# Fitting a minibinder to an ArsR family regulator

How can a small protein cover an oily surface while satisfying the charges around it? That is the problem at this site on an ArsR family transcriptional regulator from Actinomycetes, where tryptophans and aliphatic side chains lie among arginines and carboxylates. All structures and binding effects described here are computed, and none is measured.

Target: MTAATPFGPREFQLVLLRRMADHQPDLVEDARRELSATLAEMREANRRWQAMVRAPRGRGSLRRYRSVLGEPETSLRRTVGDLECDALLWPVPLWPELRFEVMAGPGGAVWNEWLVRAPGAPAPALRTLGDLRPWSCTVDEVARAFAPARPMEGSAPTRWALAITAPATAQDSARATAQDSGPAASQGSATAAAPAAGEPRIAEFTWGLFQRLLPR

Starting binder: MSRRRRRDDDDDDDEERVRELRAELLALMEAYENGGMSPEQLERLLSKPLREFAPAEPRHDDDDDLYDEVKHKIKMVIFMLFFLHHHHHH

Structure prediction before any mutation:
């Protein structure tokens, strides 16, 4: 009876969704219904996942992730500092353009877990803050589109945050024309002392997937 | 008599190692955020703490918060390093 509910892609998608309900309750409800899952099944999937992550033996090890998620679709070698690590990617049917990436360092220690754009998949065009739609983009894509972005500690272990401002692309041309008055325009602390243009916003992500934009 | 002395010595060594790792990660993050080091220095200095973060070992229940905090800091460090690598690439 204890093995009657296998843990597969459906259950893992429920794990991801559960942590997004605080920010996107309606989207989570729609996705839960698409997976034909009850709230109880979602809670159970999360409990099973947490037991894997917090189990005394094998806590945070790549071997345990493989036993739960199966063989990854793709493996990549990455370098962080002078260390090599592996990035293993699994498909997530709810987001066919994304992958769940687990990064593991020496000895199989899991360093990070989040959603990333699938290799070769097109990234969304992000030009203004209005282009940030729930679940449409990842931490890395937002950080690149709204540079300079400042990484912030997330409010929970499954959350990330970025402090960003609206890009000044159209205003960059006008500012270049005013360069005679702005010897500090491009370099002087990057930000003006007066926070006039581009009010800072906080982009919040769960599992690395964009949820919402908050005022500072 | 402290309660930690009632535990075997391996448990005390594990807690001390995790506590030291947490302190090292926090110090590196603060130094970087305050502009006290370059991205390249941060990458080099992070290799030791990342190497020392081994696969999970048995933990007592009262150690869960400390371990979770270290794991959270490692995720933040990895996030910062990805940010730096993408910034340098473009």
């Amino acid at each position: 009876m204890t093995a009657a509910t296998p843990f597969g892609p459906r259950e893992f998608q429920l794990v991801l969704l559960r942590r997004m309900a605080d920010h996107q309750p309606d989207l989570v409800e729609d996705a839960r219904r698409e997976l034909s899952a009850t709230l109880a099944e979602m809670r159970e999937a999360n409990r099973r996942w947490q037991a894997m992550v917090r189990a005394p033996r094998g806590r945070g090890s790549l071997r345990r992730y493989r036993s739960v998620l199966g063989e990854p679709e793709t493996s990549l070698r990455r370098t962080v500092g002078d260390l090599e690590c592996d990035a293993l990617l699994w498909p997530v049917p709810l987001w066919p353009e994304l992958r769940f990436e687990v990064m593991a360092g020496p000895g199989g220690a899991v360093w990070n877990e989040w959603l990333v754009r699938a290799p070769g998949a097109p990234a969304p065009a992000l030009r203004t803050l209005g282009d940030l739609r729930p679940w449409s983009c990842t931490v890395d894509e937002v950080a690149r589109a709204f540079a300079p972005a400042r990484p912030m500690e997330g409010s929970a272990p499954t959350r990330w945050a970025l402090a960003i401002t609206a890009p000044a692309t159209a205003q960059d041309s006008a500012r270049a024309t005013a360069q005679d008055s702005g010897p500090a325009a491009s370099q002087g602390s990057a930000t003006a002392a007066a926070p006039a243009a581009g009010e800072p916003r906080i982009a919040e992500f769960t599992w690395g997937l964009f949820q919402r934009l908050l005022p500072r | 008599m402290s309660r930690r002395r009632r535990r075997d010595d391996d448990d005390d060594d594990d807690e001390e190692r995790v506590r030291e790792l947490r302190a090292e990660l926090l110090a590196l993050m603060e130094a970087y955020e305050n502009g006290g080091m370059s991205p390249e220095q941060l990458e080099r200095l992070l290799s030791k703490p990342l190497r020392e973060f081994a696969p999970a070992e048995p933990r007592h229940d009262d150690d869960d918060d400390l371990y979770d905090e270290v794991k959270h800091k490692i995720k933040m460090v990895i996030f910062m390093l990805f940010f730096l690598h993408h910034h340098h690439h473009h």

The binder's third helix sets I74, I78, F79, F82 and F83 against the target, and its second helix adds contacts alongside. Each variant is made from the running best and compared with it. Residues belong to the binder unless assigned to the target.

## The connecting loop and the hydrophobic face

What happens with S47->A, A56->E and H85->Y? Predicted binding is reduced. Originally, S47 hydrogen-bonds to target D82, A56 pairs its backbone with target R59, and H85 has no stable partner. Alanine cannot keep the serine's side-chain bond, but the variant has no reliable pose, so the cause is uncertain.

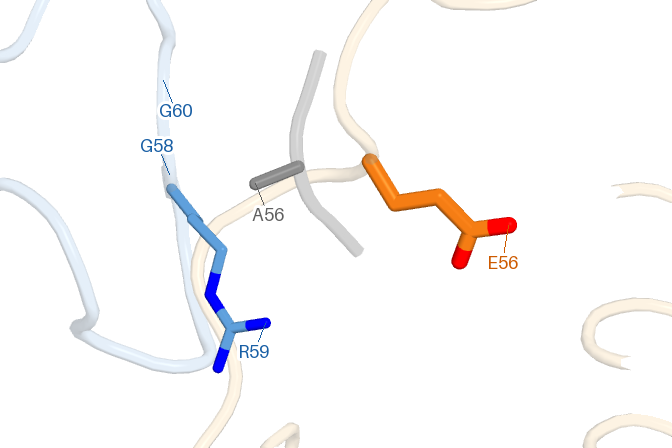
A56->E near target G58, R59 and G60, with the variant overlaid on the earlier pose, the old side chain gray, the new one orange and target residues blue. Dashes in these pictures mark polar contacts in a single prediction; the text follows the consensus of the predictions, so the two can differ.

How do F83->I and L84->Y fare? They bring a predicted gain and become part of the running best. F83 lies against target A143 and A149, whereas I83 meets target P151 and L162, a patch that may suit a compact, branched side chain. Position 84 has no lasting contact either way, though its contribution cannot be excluded.

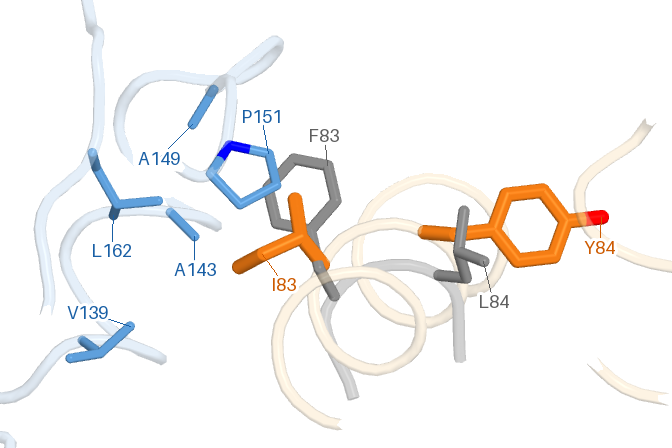
F83->I and L84->Y, with target V139, A143, A149, P151 and L162.

What about A56->Q with I78->K? The predicted loss is large. A56 rests against target R59 and I78 against target W111, and the variant cannot be placed with confidence. Putting a charge into a hydrophobic contact is a plausible cause, although the glutamine may also matter.

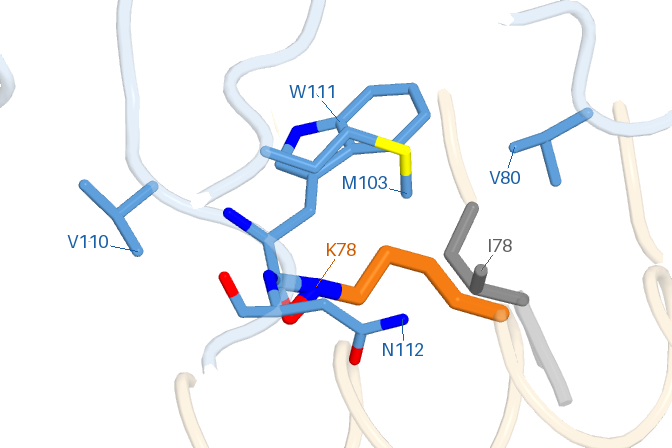
I78->K, with target V80, M103, V110, W111 and N112.

## The second helix and its neighbors

Suppose we combine L50->K, R51->M and P58->M? Predicted affinity decreases, and the binder shifts. Position 50 gives up target L83 and W111, position 58 loses target R57, and position 51 moves from target L83 to target P151, M152 and E153. The leucine may help hold the original pose in a way that charged lysine cannot.

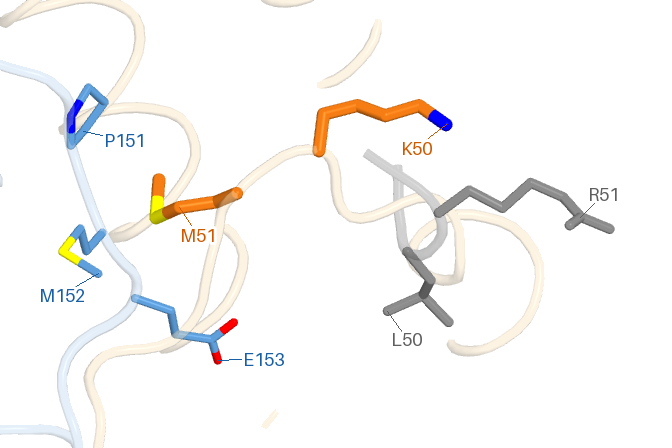
R51->M and L50->K, with target P151, M152 and E153 and the old binder overlaid on the new pose.

And R51->A, P55->A and M76->F? Predicted binding is improved, and all three are kept. The alanines relinquish contacts with target L83 at position 51, and target S61 and A109 at position 55. F76 meets the same target residues as methionine, P151, M152 and E153, perhaps covering them better with its flat ring. D65 also gains a salt bridge to target R54, and no single change can claim the credit.

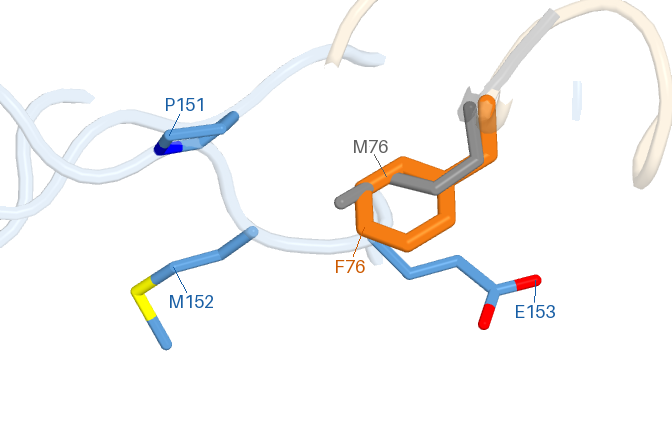
M76->F, with target P151, M152 and E153.

## Along the third helix

What do A54->S, K71->M and H86->R do? Predicted binding is essentially unchanged, so the running best stands. S54 adds a hydrogen bond to target W111, while position 71 remains marginal. H86 hydrogen-bonds to target D140 and R144; arginine forms a salt bridge with the former but brings positive charge near target R78 and R144. D65 and D68 lose their bridges to target R54, and these effects may cancel.

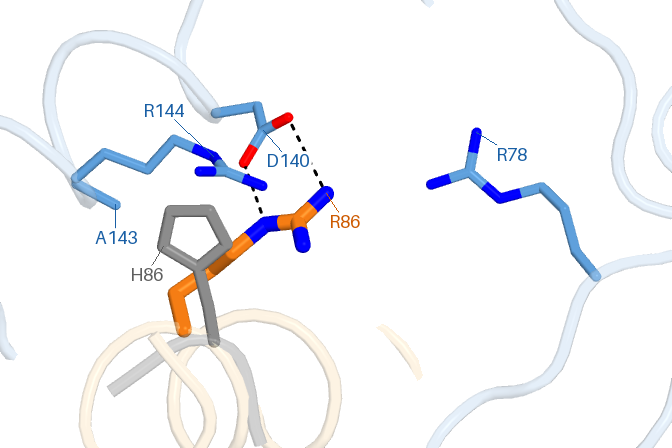
H86->R, with target R78, D140, A143 and R144.

Now what of K71->A, F79->Y and L81->M? The calculation strongly disfavors them and finds no dependable pose. K71 and L81 only graze the target, but F79 sits among target W114, V139, P151, W160 and L162. A hydroxyl could be hard to accommodate in that nonpolar pocket, making tyrosine the likeliest culprit.

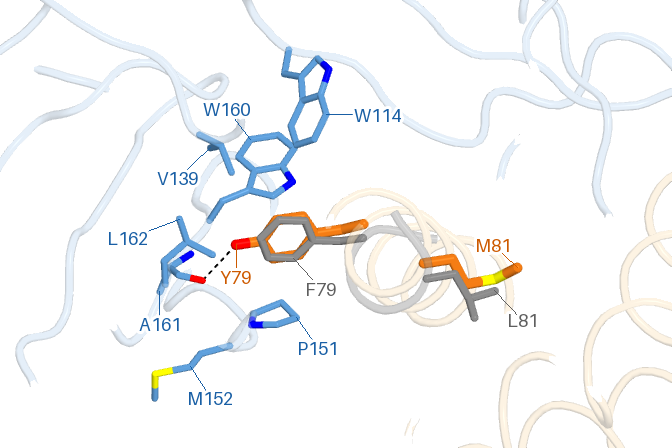
F79->Y and L81->M, with target W114, V139, P151, M152, W160, A161 and L162.

## The edges of the site

Where do R59->Y and K71->N lead? To a large predicted loss. Y59 settles against target R57 and G58, where arginine only brushed the former, and position 71 loses its faint contact with target Y65. The bridges to target R54 disappear, but they also did so with A54->S, K71->M and H86->R at no net cost. The contacts leave this result unexplained.

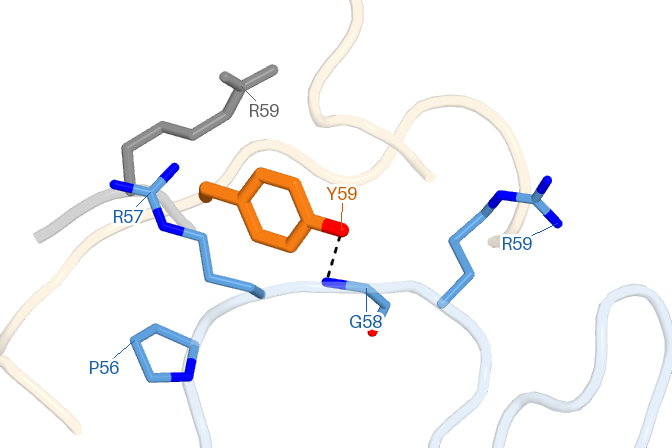
R59->Y, with target P56, R57, G58 and R59.

How about E43->T with L46->D? Predicted affinity decreases sharply. Threonine loses the glutamate's contact with target G81 and its hydrogen bond to the backbone of target D82. D46 replaces a light touch on target L83 with a negative charge near target D82. Repulsion may help explain why the binder shifts, taking L50 and F53 off their partners.

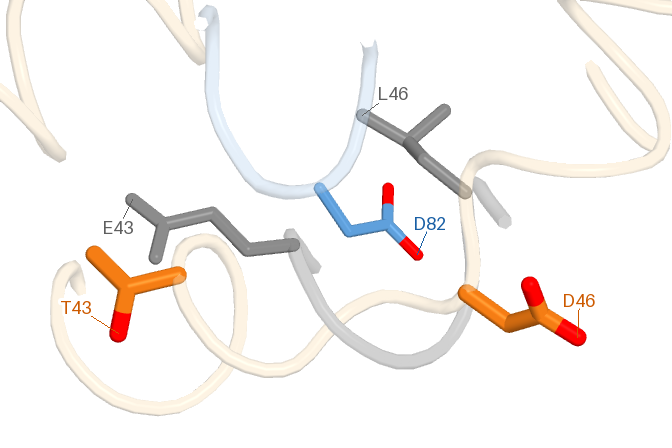
E43->T and L46->D, with target D82 and the old binder overlaid on the new pose.

What follows from E43->D and E57->R? Predicted binding is greatly reduced. D43 retains the contact with target G81 and the bond to the backbone of target D82, and now also presses against that acidic residue. Position 57 has no consistent partner before or after. Crowding like charges might be costly, but such modest differences hardly explain the size of the loss.

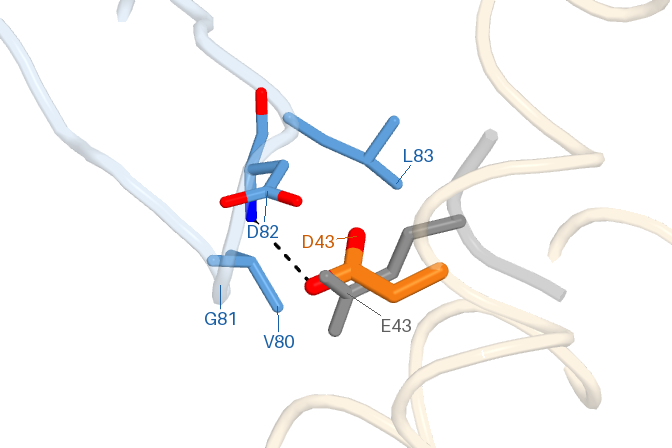
E43->D, with target V80, G81, D82 and L83.

Next, what of A54->E and K75->R? The calculation shows no clear preference, and neither is adopted. Where alanine scarcely reaches the target, E54 hydrogen-bonds to target W111 and the backbone of target G107. R75 trades lysine's bonds to the backbone of target P157 and R159 for a salt bridge with target E113. Losses at L50, F53 and D65 may offset the additions.

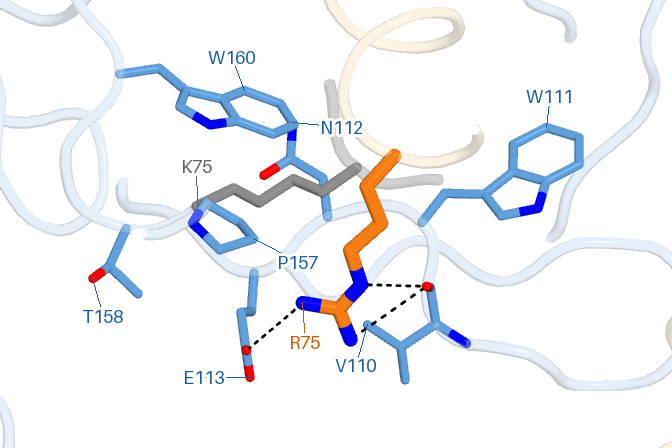
K75->R, with target V110, W111, N112, E113, P157, T158 and W160.

## The third helix and the tail

What is the effect of H86->E with H90->Q? Predicted affinity increases, and both join the running best. E86 replaces histidine's hydrogen bonds to target D140 and R144 with a salt bridge to target R144. Position 90 stays without a regular partner, so charge pairing is the likelier explanation, though it is not tested alone.

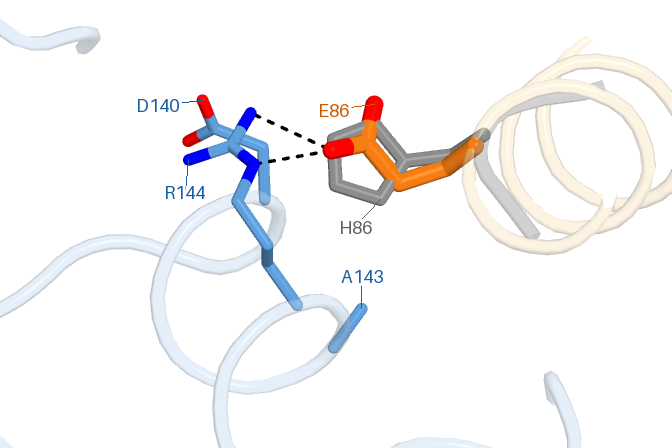
H86->E, with target D140, A143 and R144.

How does the pair D63->E and I78->F compare? It is disfavored by the calculation. Position 63 remains unengaged, while F78 extends isoleucine's contact with target W111 to target V80, M103 and N112. Touching more need not mean fitting better: the ring may be too bulky here.

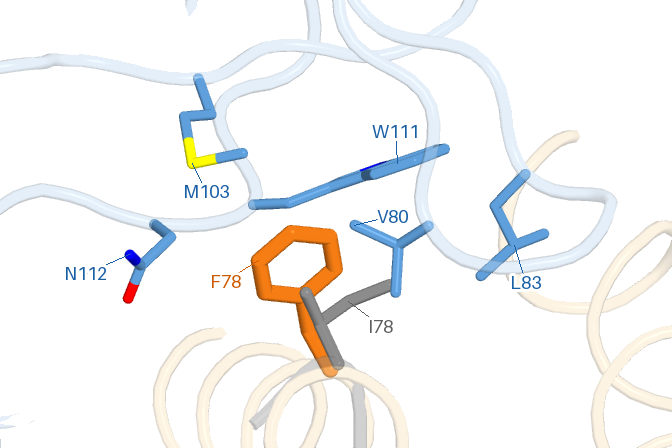
I78->F, with target V80, L83, M103, W111 and N112.

And if we make A54->V, F82->I and H85->F? A large predicted loss follows. V54 leans more firmly on target A109, and F85 keeps histidine's partners, target V80 and G81. I82 retains target W114 but exchanges target D140 for target V80 and M103. E86 switches from target R144 to target R78, and H87 leaves target A147 and P148, suggesting that the helix end is less well seated.

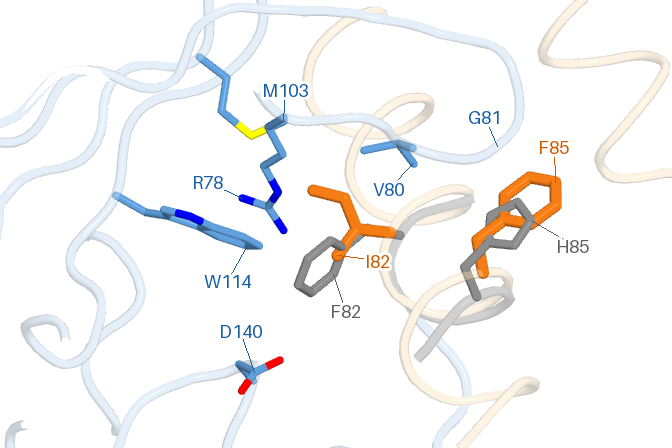
F82->I and H85->F, with target R78, V80, G81, M103, W114 and D140.

What comes of I74->A with E86->D? Predicted binding is much reduced, and no trustworthy pose emerges. I74 lies against target W111 and E86 pairs with target R144. Alanine offers less hydrophobic surface and aspartate less reach, so either shortening could be responsible.

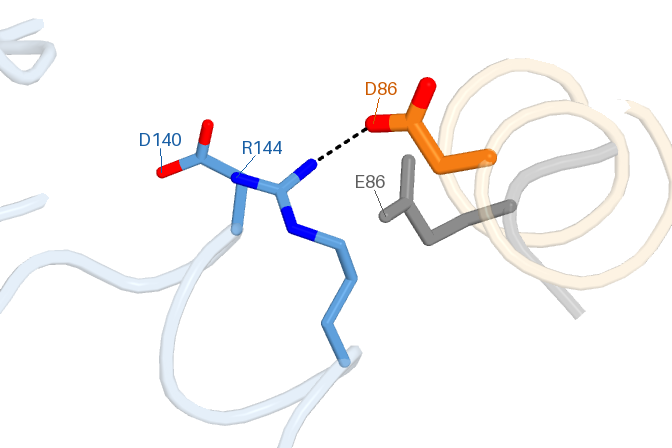
E86->D, with target D140 and R144.

## What the target wants

The best design carries R51->A, P55->A, M76->F, F83->I, L84->Y, H86->E and H90->Q. Its modelled interface is confident, and its predicted binding is far better than the starting binder's.

Final binder: MSRRRRRDDDDDDDEERVRELRAELLALMEAYENGGMSPEQLERLLSKPLAEFAAAEPRHDDDDDLYDEVKHKIKFVIFMLFIYHEHHHQ

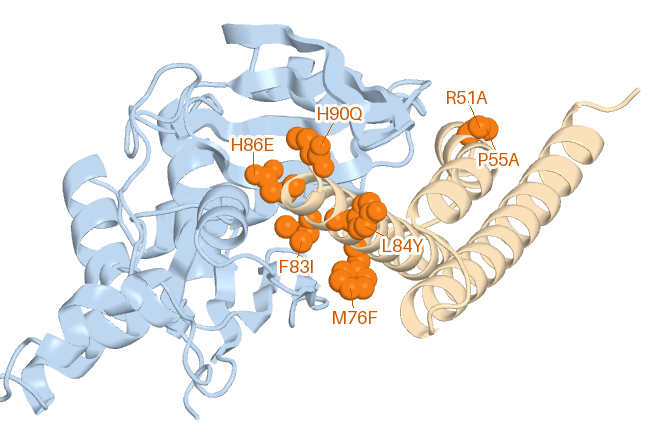
The final complex, with the target pale blue, the binder pale orange and side chains that differ from the start as orange spheres.

Because the changes come in groups, advice on any one position is an inference. The predictions favor a closely fitted hydrophobic face: L50, I74 and I78 against target W111, F79 in the pocket lined by target W114 and W160, F82 beside target W114, and F76 and I83 around target P151. At the rim, they favor glutamate at 86 for target R144 and at 43 for the backbone of target D82. D65 and D68 pair with target R54 and K73 with target E153, while position 75 accepts either lysine or arginine.

The calculation disfavors variants with lysine at 50 or 78, a larger ring at 78, a hydroxyl at 79, an added acid at 46, or shorter side chains at 43, 74 or 82. Fit and well-placed charge appear to matter more than simply adding contacts.